Designing a minibinder against a Gemmobacter DUF4440 protein

The target is a DUF4440 domain-containing protein from Gemmobacter. Its site is mostly a strand surface, with exposed valines bordered by arginines.

Target sequence: MRRQAGSCLRTAAHRLRRPCPRPRRRGTSGGMNADSYTRAFATAFSTQDADSLVRLLSDDAEVVTATGQHCDGREAARLAFMAEFEGTFRSARLVSGRAKLRPVGPGAALLSQRYVLAGATGPDGTDLPRCALLLSACIIMRPDGWQALTCHITALT

Starting binder, 93 residues: MIRIYKIPKRQHDLLYAVAMRLLDEDEDADVEFLGPAQDYVRMDRRDAERLVEVLKRTRHEHTDQFSEEEIDDVIDTLKRMARGEGVVEEEEQ

In silico complex, binder last:
Amino acid sequence: MRRQAGSCLRTAAHRLRRPCPRPRRRGTSGGMNADSYTRAFATAFSTQDADSLVRLLSDDAEVVTATGQHCDGREAARLAFMAEFEGTFRSARLVSGRAKLRPVGPGAALLSQRYVLAGATGPDGTDLPRCALLLSACIIMRPDGWQALTCHITALT
Amino acid sequence: MIRIYKIPKRQHDLLYAVAMRLLDEDEDADVEFLGPAQDYVRMDRRDAERLVEVLKRTRHEHTDQFSEEEIDDVIDTLKRMARGEGVVEEEEQ
Repeated sequence: MRRQAGSCLRTAAHRLRRPCPRPRRRGTSGGMNADSYTRAFATAFSTQDADSLVRLLSDDAEVVTATGQHCDGREAARLAFMAEFEGTFRSARLVSGRAKLRPVGPGAALLSQRYVLAGATGPDGTDLPRCALLLSACIIMRPDGWQALTCHITALT
Repeated sequence: MIRIYKIPKRQHDLLYAVAMRLLDEDEDADVEFLGPAQDYVRMDRRDAERLVEVLKRTRHEHTDQFSEEEIDDVIDTLKRMARGEGVVEEEEQ
């Protein structure tokens, strides 16, 4: 932060820089918020726990996995994640990066979460370099917590 | 001046994640990872300082995945890099 750290407390310019951001909702205390959702996703992925991963999906979710498997429904997604965790993601982890949450209605939001994928291996067992992933999801509040109606995981280049 | 630093063992994942966060937030940032194991980082001093600030600001987002000591170690590493310590190669303009 060299001298011009930008817009911190310069007060004078906070108006034009960009809208307030803020955490509006600072995480509501009543249930899983977006931060909780993305941490649960990263934890389940990083422990290769397909059952916990698919509990974050609606029964009829549409999923595209990081390896490009297009899954129609929670059970197809479970099988795809299990296959990934038996292969290229056997020892992989996700490190959480920036997330954005855009409410689109009561109990519904669009979520974008960036992750770093580390520890993936290729078909010959060699380590693959780290790369960035984007999780894009439409999540809806259910009695048991947020579940994704769509969940697409894309490698960023 | 652009410099290349060796990343200490076990600090790669968090340092890489912080760098991706900086690159996502700032189009002018120029941080590149080198080597087949991505164990070298190439950046100028300004970007090294910005990585320190990004990690400090986003610290709470990493405490589920990294211990406080691990986070502090990466902050210290980035601060040393910003001071020009650990340089394995320099590129002058």

The binder's first helix lies across target V95 and V116 and pairs acidic side chains with target R93, R98, R114 and R130, while a loop reaches target R39. Residues not marked as the target's belong to the binder.

All structures and outcomes here come from computational prediction, with nothing measured in a laboratory. Each step changes the incumbent, the best design so far, and is judged against it.

Step 1. Q: What do R21V in the first helix and A37V, D64T and Q65R in loops do? A: The modelled interface deteriorates sharply, and no reliable binding arrangement emerges. D64 loses the charge that pairs with target R39, and the glutamine that hydrogen-bonds to the backbone of target L94 and S96 becomes a cation near arginines. Either could contribute.

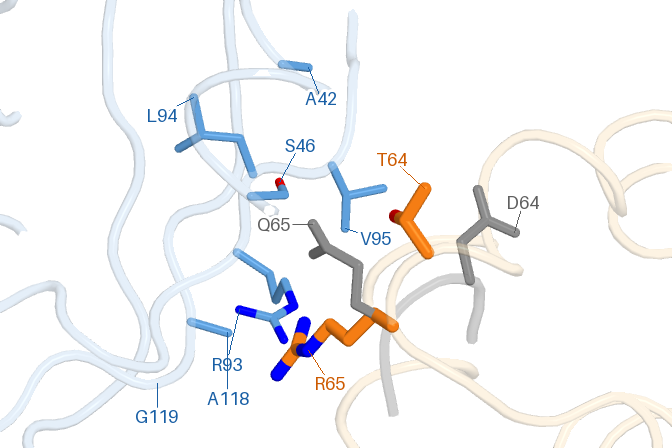
Q65R and D64T are shown near target A42, R93 and V95, with old side chains gray, new ones orange and target residues blue. Dashes in these pictures mark polar contacts in a single prediction; the text counts only contacts that most of the models share.

Step 2. Q: How do R21F, Q38A, E53D and F66L fare? A: Predicted binding is greatly reduced, leaving the binder's placement uncertain. In the incumbent, loop residue Q38 rests against target P129 and R130, and loop residue F66 covers target V95. Shrinking both may weaken two anchors at once.

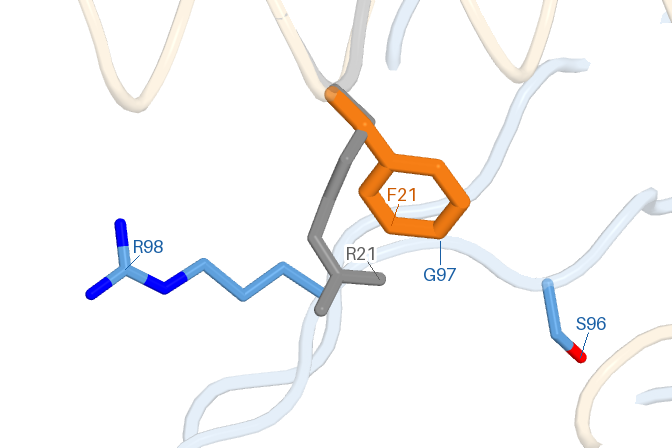
R21F is overlaid on the incumbent's pose beside target S96, G97 and R98.

Step 3. Q: What follows from R45K in the second helix, with D64E and F66M? A: The set is predicted to be strongly deleterious, with no dependable complex. All charges are preserved, so the cause may be shape: a longer acid facing target R39, or a flexible chain replacing the ring on target V95.

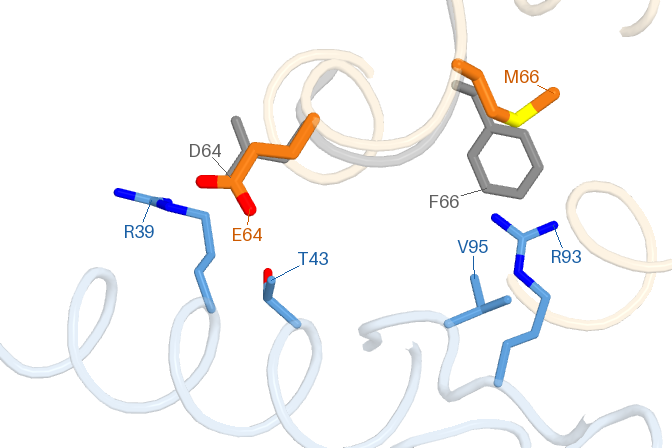
D64E and F66M are laid onto the incumbent's pose near target R39 and V95.

Step 4. Q: What about D13S, Y16Q, E49M and Q65H? A: The modelled interface deteriorates severely, and its geometry becomes doubtful. In the incumbent's first helix, D13 forms salt bridges with target R93 and R130, while Y16 lies against target V116 and hydrogen-bonds to the backbone of target R130. Losing both acid and ring is a plausible cause.

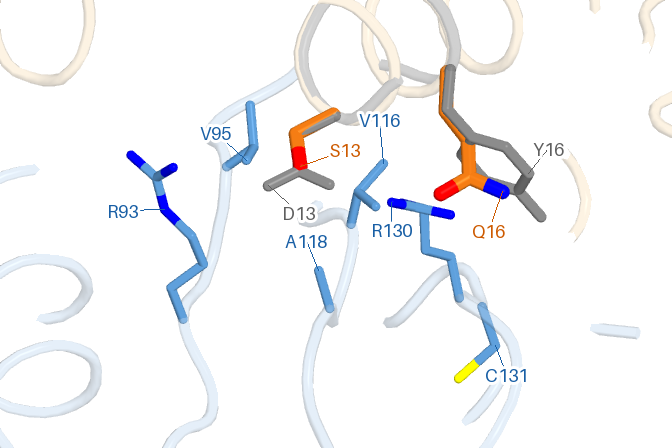
Y16Q and D13S are superimposed on the incumbent's pose by target R93, V116 and R130.

Step 5. Q: How does the binder respond to A17L and Q38Y? A: Predicted binding is much reduced, without a trustworthy docking. A17 in the first helix sits against target V95, where leucine may be too bulky. Tyrosine may also fail to reproduce Q38's hydrogen bond to the backbone of target R130.

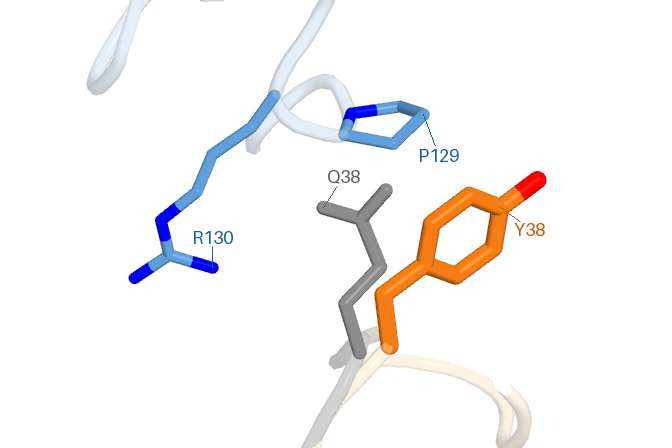
Q38Y is overlaid on the incumbent's pose beside target P129 and R130.

Step 6. Q: What comes of H12Y, D13E and E25Q in the first helix, plus E49R in the second? A: They are predicted to be highly deleterious, and the binder cannot be placed reliably. H12 and D13 both meet target R130 in the incumbent, so larger replacements may disturb that fit. The binder also becomes less negative, which may suit this basic site poorly.

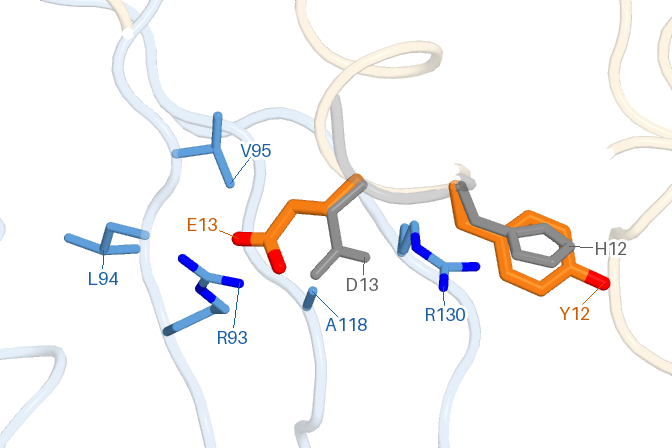
D13E and H12Y are laid onto the incumbent's pose near target R93 and R130.

Step 7. Q: What happens with D24Q and R46E? A: The modelled interface deteriorates steeply, leaving no convincing arrangement. D24 in the first helix bridges target R98 and R114, whereas R46 in the second has no lasting contact. Neutralizing the acid is the likelier explanation.

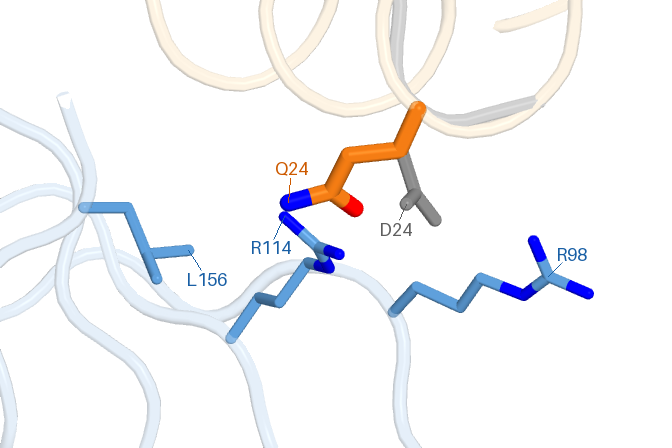
D24Q is superimposed on the incumbent's pose by target R98 and R114.

Step 8. Q: How does R21F fare with E61L and H62Y in the second helix? A: Predicted binding is greatly improved, and this becomes the incumbent. F21 lies against target G97 and R98, replacing a positive charge that sat close to that arginine. Y62 rests on target V95, which histidine only grazed, while L61 stays marginal. The binder shifts, bringing A17 and M20 onto target V116. Less repulsion and more nonpolar contact probably help, though no change is isolated. R21F also appears in step 2, so its companions matter.

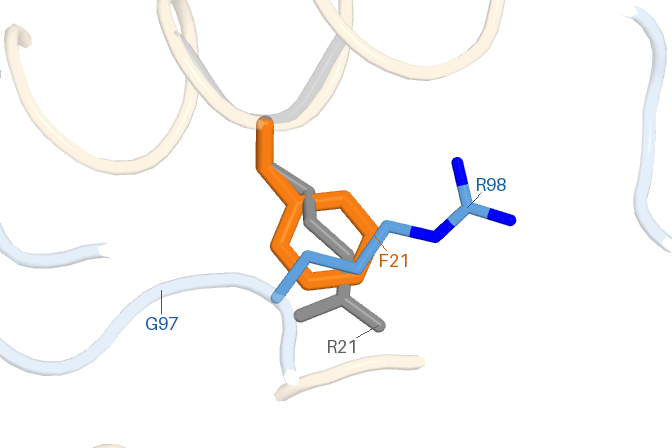
R21F is shown beside target G97 and R98, with the old binder laid onto the new pose.

Step 9. Q: What do L23A, R42K and F66I do? A: Together they are predicted to be strongly deleterious. L23 in the first helix loses a faint contact with target R15, and strand position 42 stays uninvolved. I66 only brushes target V95, and A17 leaves target V116. Poorer coverage of the valines may outweigh new contacts by H12 and M20.

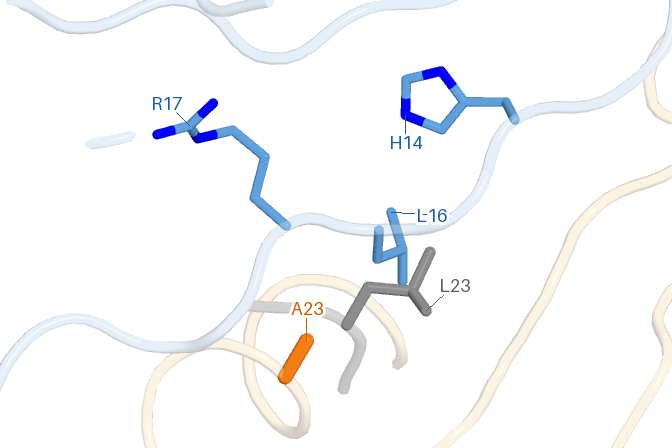
L23A is shown near target H14, L16 and R17.

Step 10. Q: What about M20K, L23Y, F66E and E89D? A: Predicted binding is sharply reduced, with no credible placement. M20 and F66 cover target V116 and V95 in the incumbent. Charged replacements probably suit those nonpolar surfaces badly, since burying a charge strips away its water.

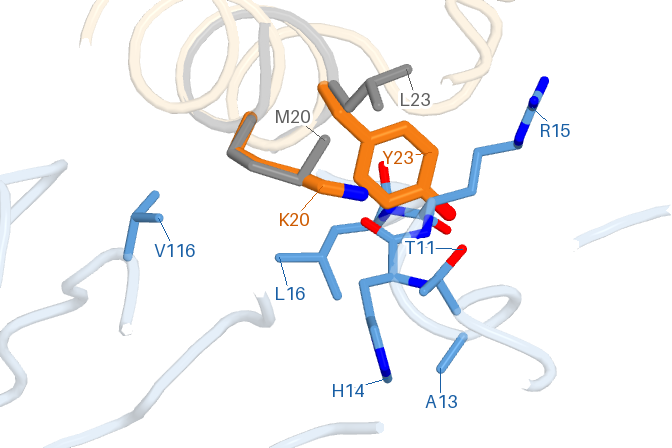
M20K and L23Y are overlaid on the incumbent's pose near target R15 and V116.

Step 11. Q: What follows from D24E with the strand changes R42F and E89L? A: The modelled interface deteriorates badly, and the docking is uncertain. E24 keeps the charge that pairs with target R98 and R114, and neither strand position has a steady contact in the incumbent. The contacts do not explain this result.

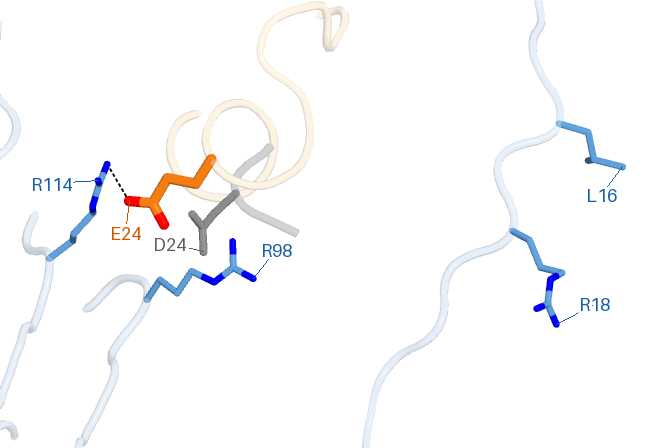
D24E is shown with target L16, R18, R98 and R114.

Step 12. Q: How do I4K, F21W, D24E and E27P fare? A: Predicted binding is greatly reduced. W21 still meets target G97 and R98, but E24 keeps only the salt bridge to target R114. The larger ring may hinder pairing with target R98, or the strand lysine and loop proline may disturb the binder's fold.

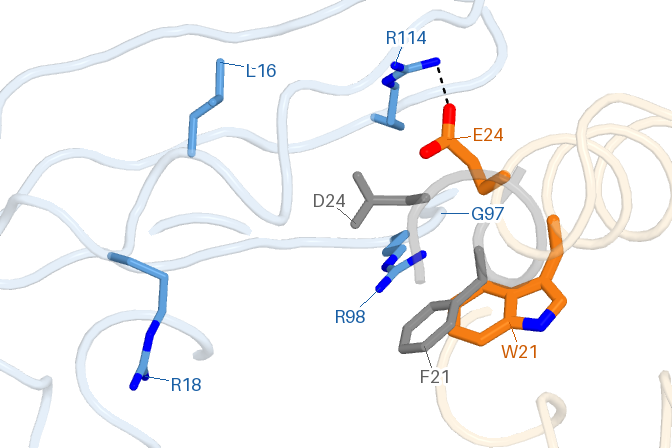
D24E and F21W are shown by target G97, R98 and R114.

Step 13. Q: What happens with L23W and Q38R? A: The pair is predicted to be highly deleterious. W23 merely skims target L16. R38 stays on target P129 but loses target R130, perhaps through charge repulsion. Both hydrogen bonds to that arginine's backbone, from positions 16 and 38, disappear, as does D24's salt bridge to target R98.

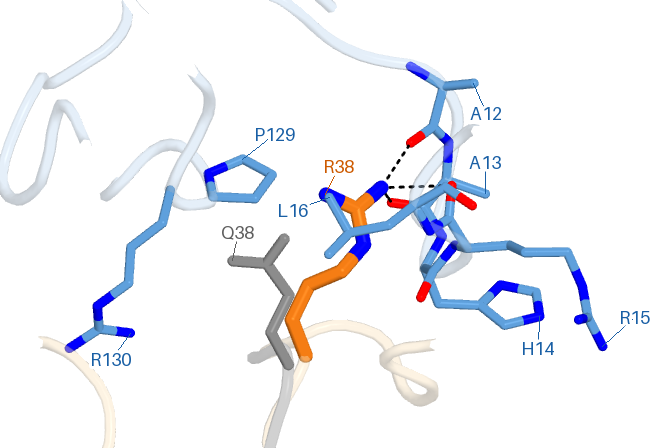
Q38R is shown near target P129 and R130, with the old binder fitted to the new pose.

Step 14. Q: What comes of D24E with the loop changes D44N, D64H and V87A? A: The modelled interface improves, and all four carry forward. E24 bridges both target R98 and R114, while H64 leans on target R39 in place of a salt bridge. N44 and A87 make no lasting contact. In the shifted complex, E25 also pairs with target R98 and Q65 meets target V95, which may offset A17 and M20 leaving target V116. Glutamate at 24 thus seems acceptable, despite steps 11 and 12.

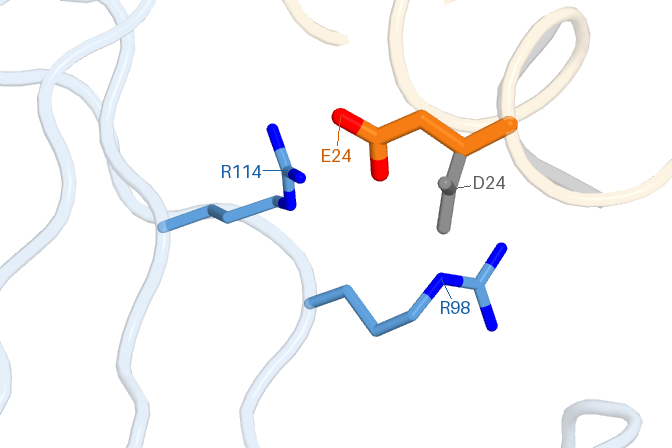
D24E is shown beside target R98 and R114, with the old binder overlaid on the new pose.

Step 15. Q: What do H60Y in the second helix, H64R and F66Y do? A: Predicted binding is reduced. Y60 gains a hydrogen bond from its backbone to target R39, but R64 puts a like charge beside that arginine. Y66 hardly reaches target V95, and Q65 loses contacts with target V95 and S96. Repulsion and looser packing may both contribute.

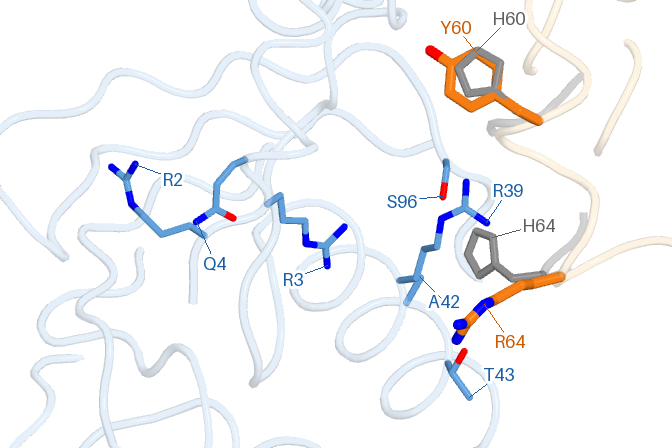
H64R and H60Y are shown near target R39, A42 and T43.

Step 16. Q: How does the binder respond to H12Q and E32V? A: The pair is predicted to be beneficial and joins the incumbent. Q12 hydrogen-bonds to target R130, which histidine by now only grazes. A17 regains target V116, though Q65 loses a hydrogen bond to target S96. Strand residue V32 makes no steady contact, so Q12 is the likelier contributor.

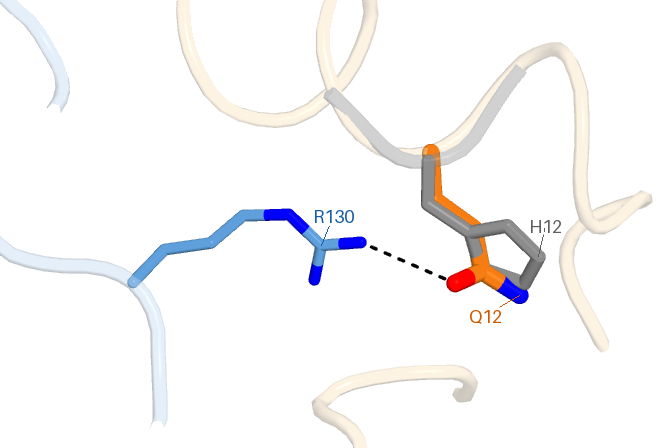
H12Q is shown beside target R130.

Step 17. Q: What about L23E and H64D? A: Predicted binding is essentially unchanged, so the incumbent stays. D64 restores the salt bridge to target R39, and E23 finds no partner. M20 gains contacts with target R114, Y115 and A132 as A17 leaves target V116. These gains and losses may cancel.

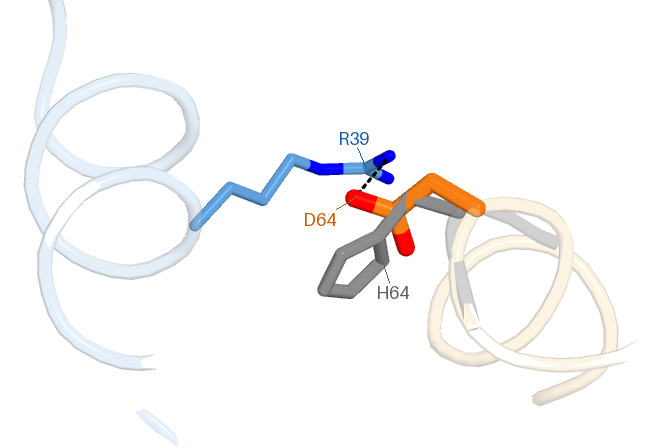
H64D is shown by target R39, with the old binder laid onto the new pose.

Step 18. Q: What follows from M20A, F21M, H60Y and F66T? A: The modelled interface deteriorates drastically, with no reliable complex. Three side chains covering target V116, G97, R98 and V95 shrink together, probably removing too much packing.

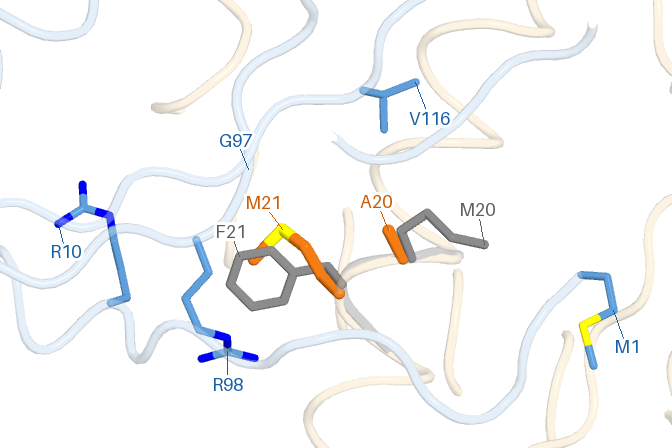
M20A and F21M are overlaid on the incumbent's pose near target G97, R98 and V116.

The best design comes from step 16 and carries H12Q, R21F, D24E, E32V, D44N, E61L, H62Y, D64H and V87A. Its interface is modelled with confidence, and predicted binding is greatly improved over the start.

Final sequence: MIRIYKIPKRQQDLLYAVAMFLLEEDEDADVVFLGPAQDYVRMNRRDAERLVEVLKRTRHLYTHQFSEEEIDDVIDTLKRMARGEGAVEEEEQ

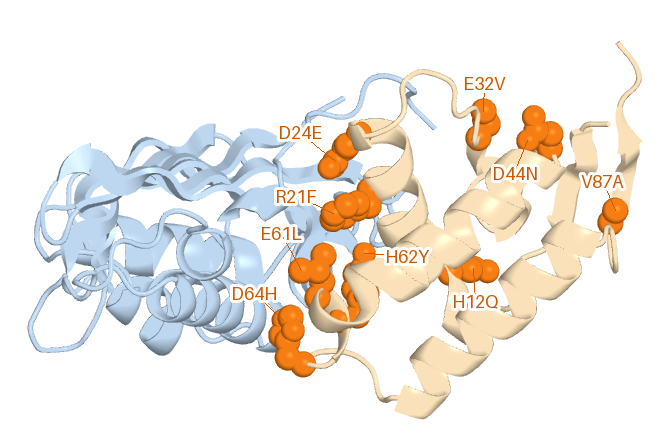
The final complex shows the target in pale blue, the binder in pale orange and side chains differing from the start as orange spheres.

The predictions favor a nonpolar center: small A17, M20 and aromatic Y16, Y62 and F66 over target V95 and V116, with F21 against target G97 and R98. Around it they favor acids at 13, 24 and 25 for the target's arginines, and hydrogen-bonding glutamines at 12 and 38 for target R130 and at 65 for the target's strand backbone. Position 64 accepts histidine or aspartate.

The predictions disfavor cations beside the target's arginines, neutralized acids at 13 or 24, and charges over the valines. Every variant replacing F66 also fares worse. Because changes always come in groups, each preference for a single position remains an inference.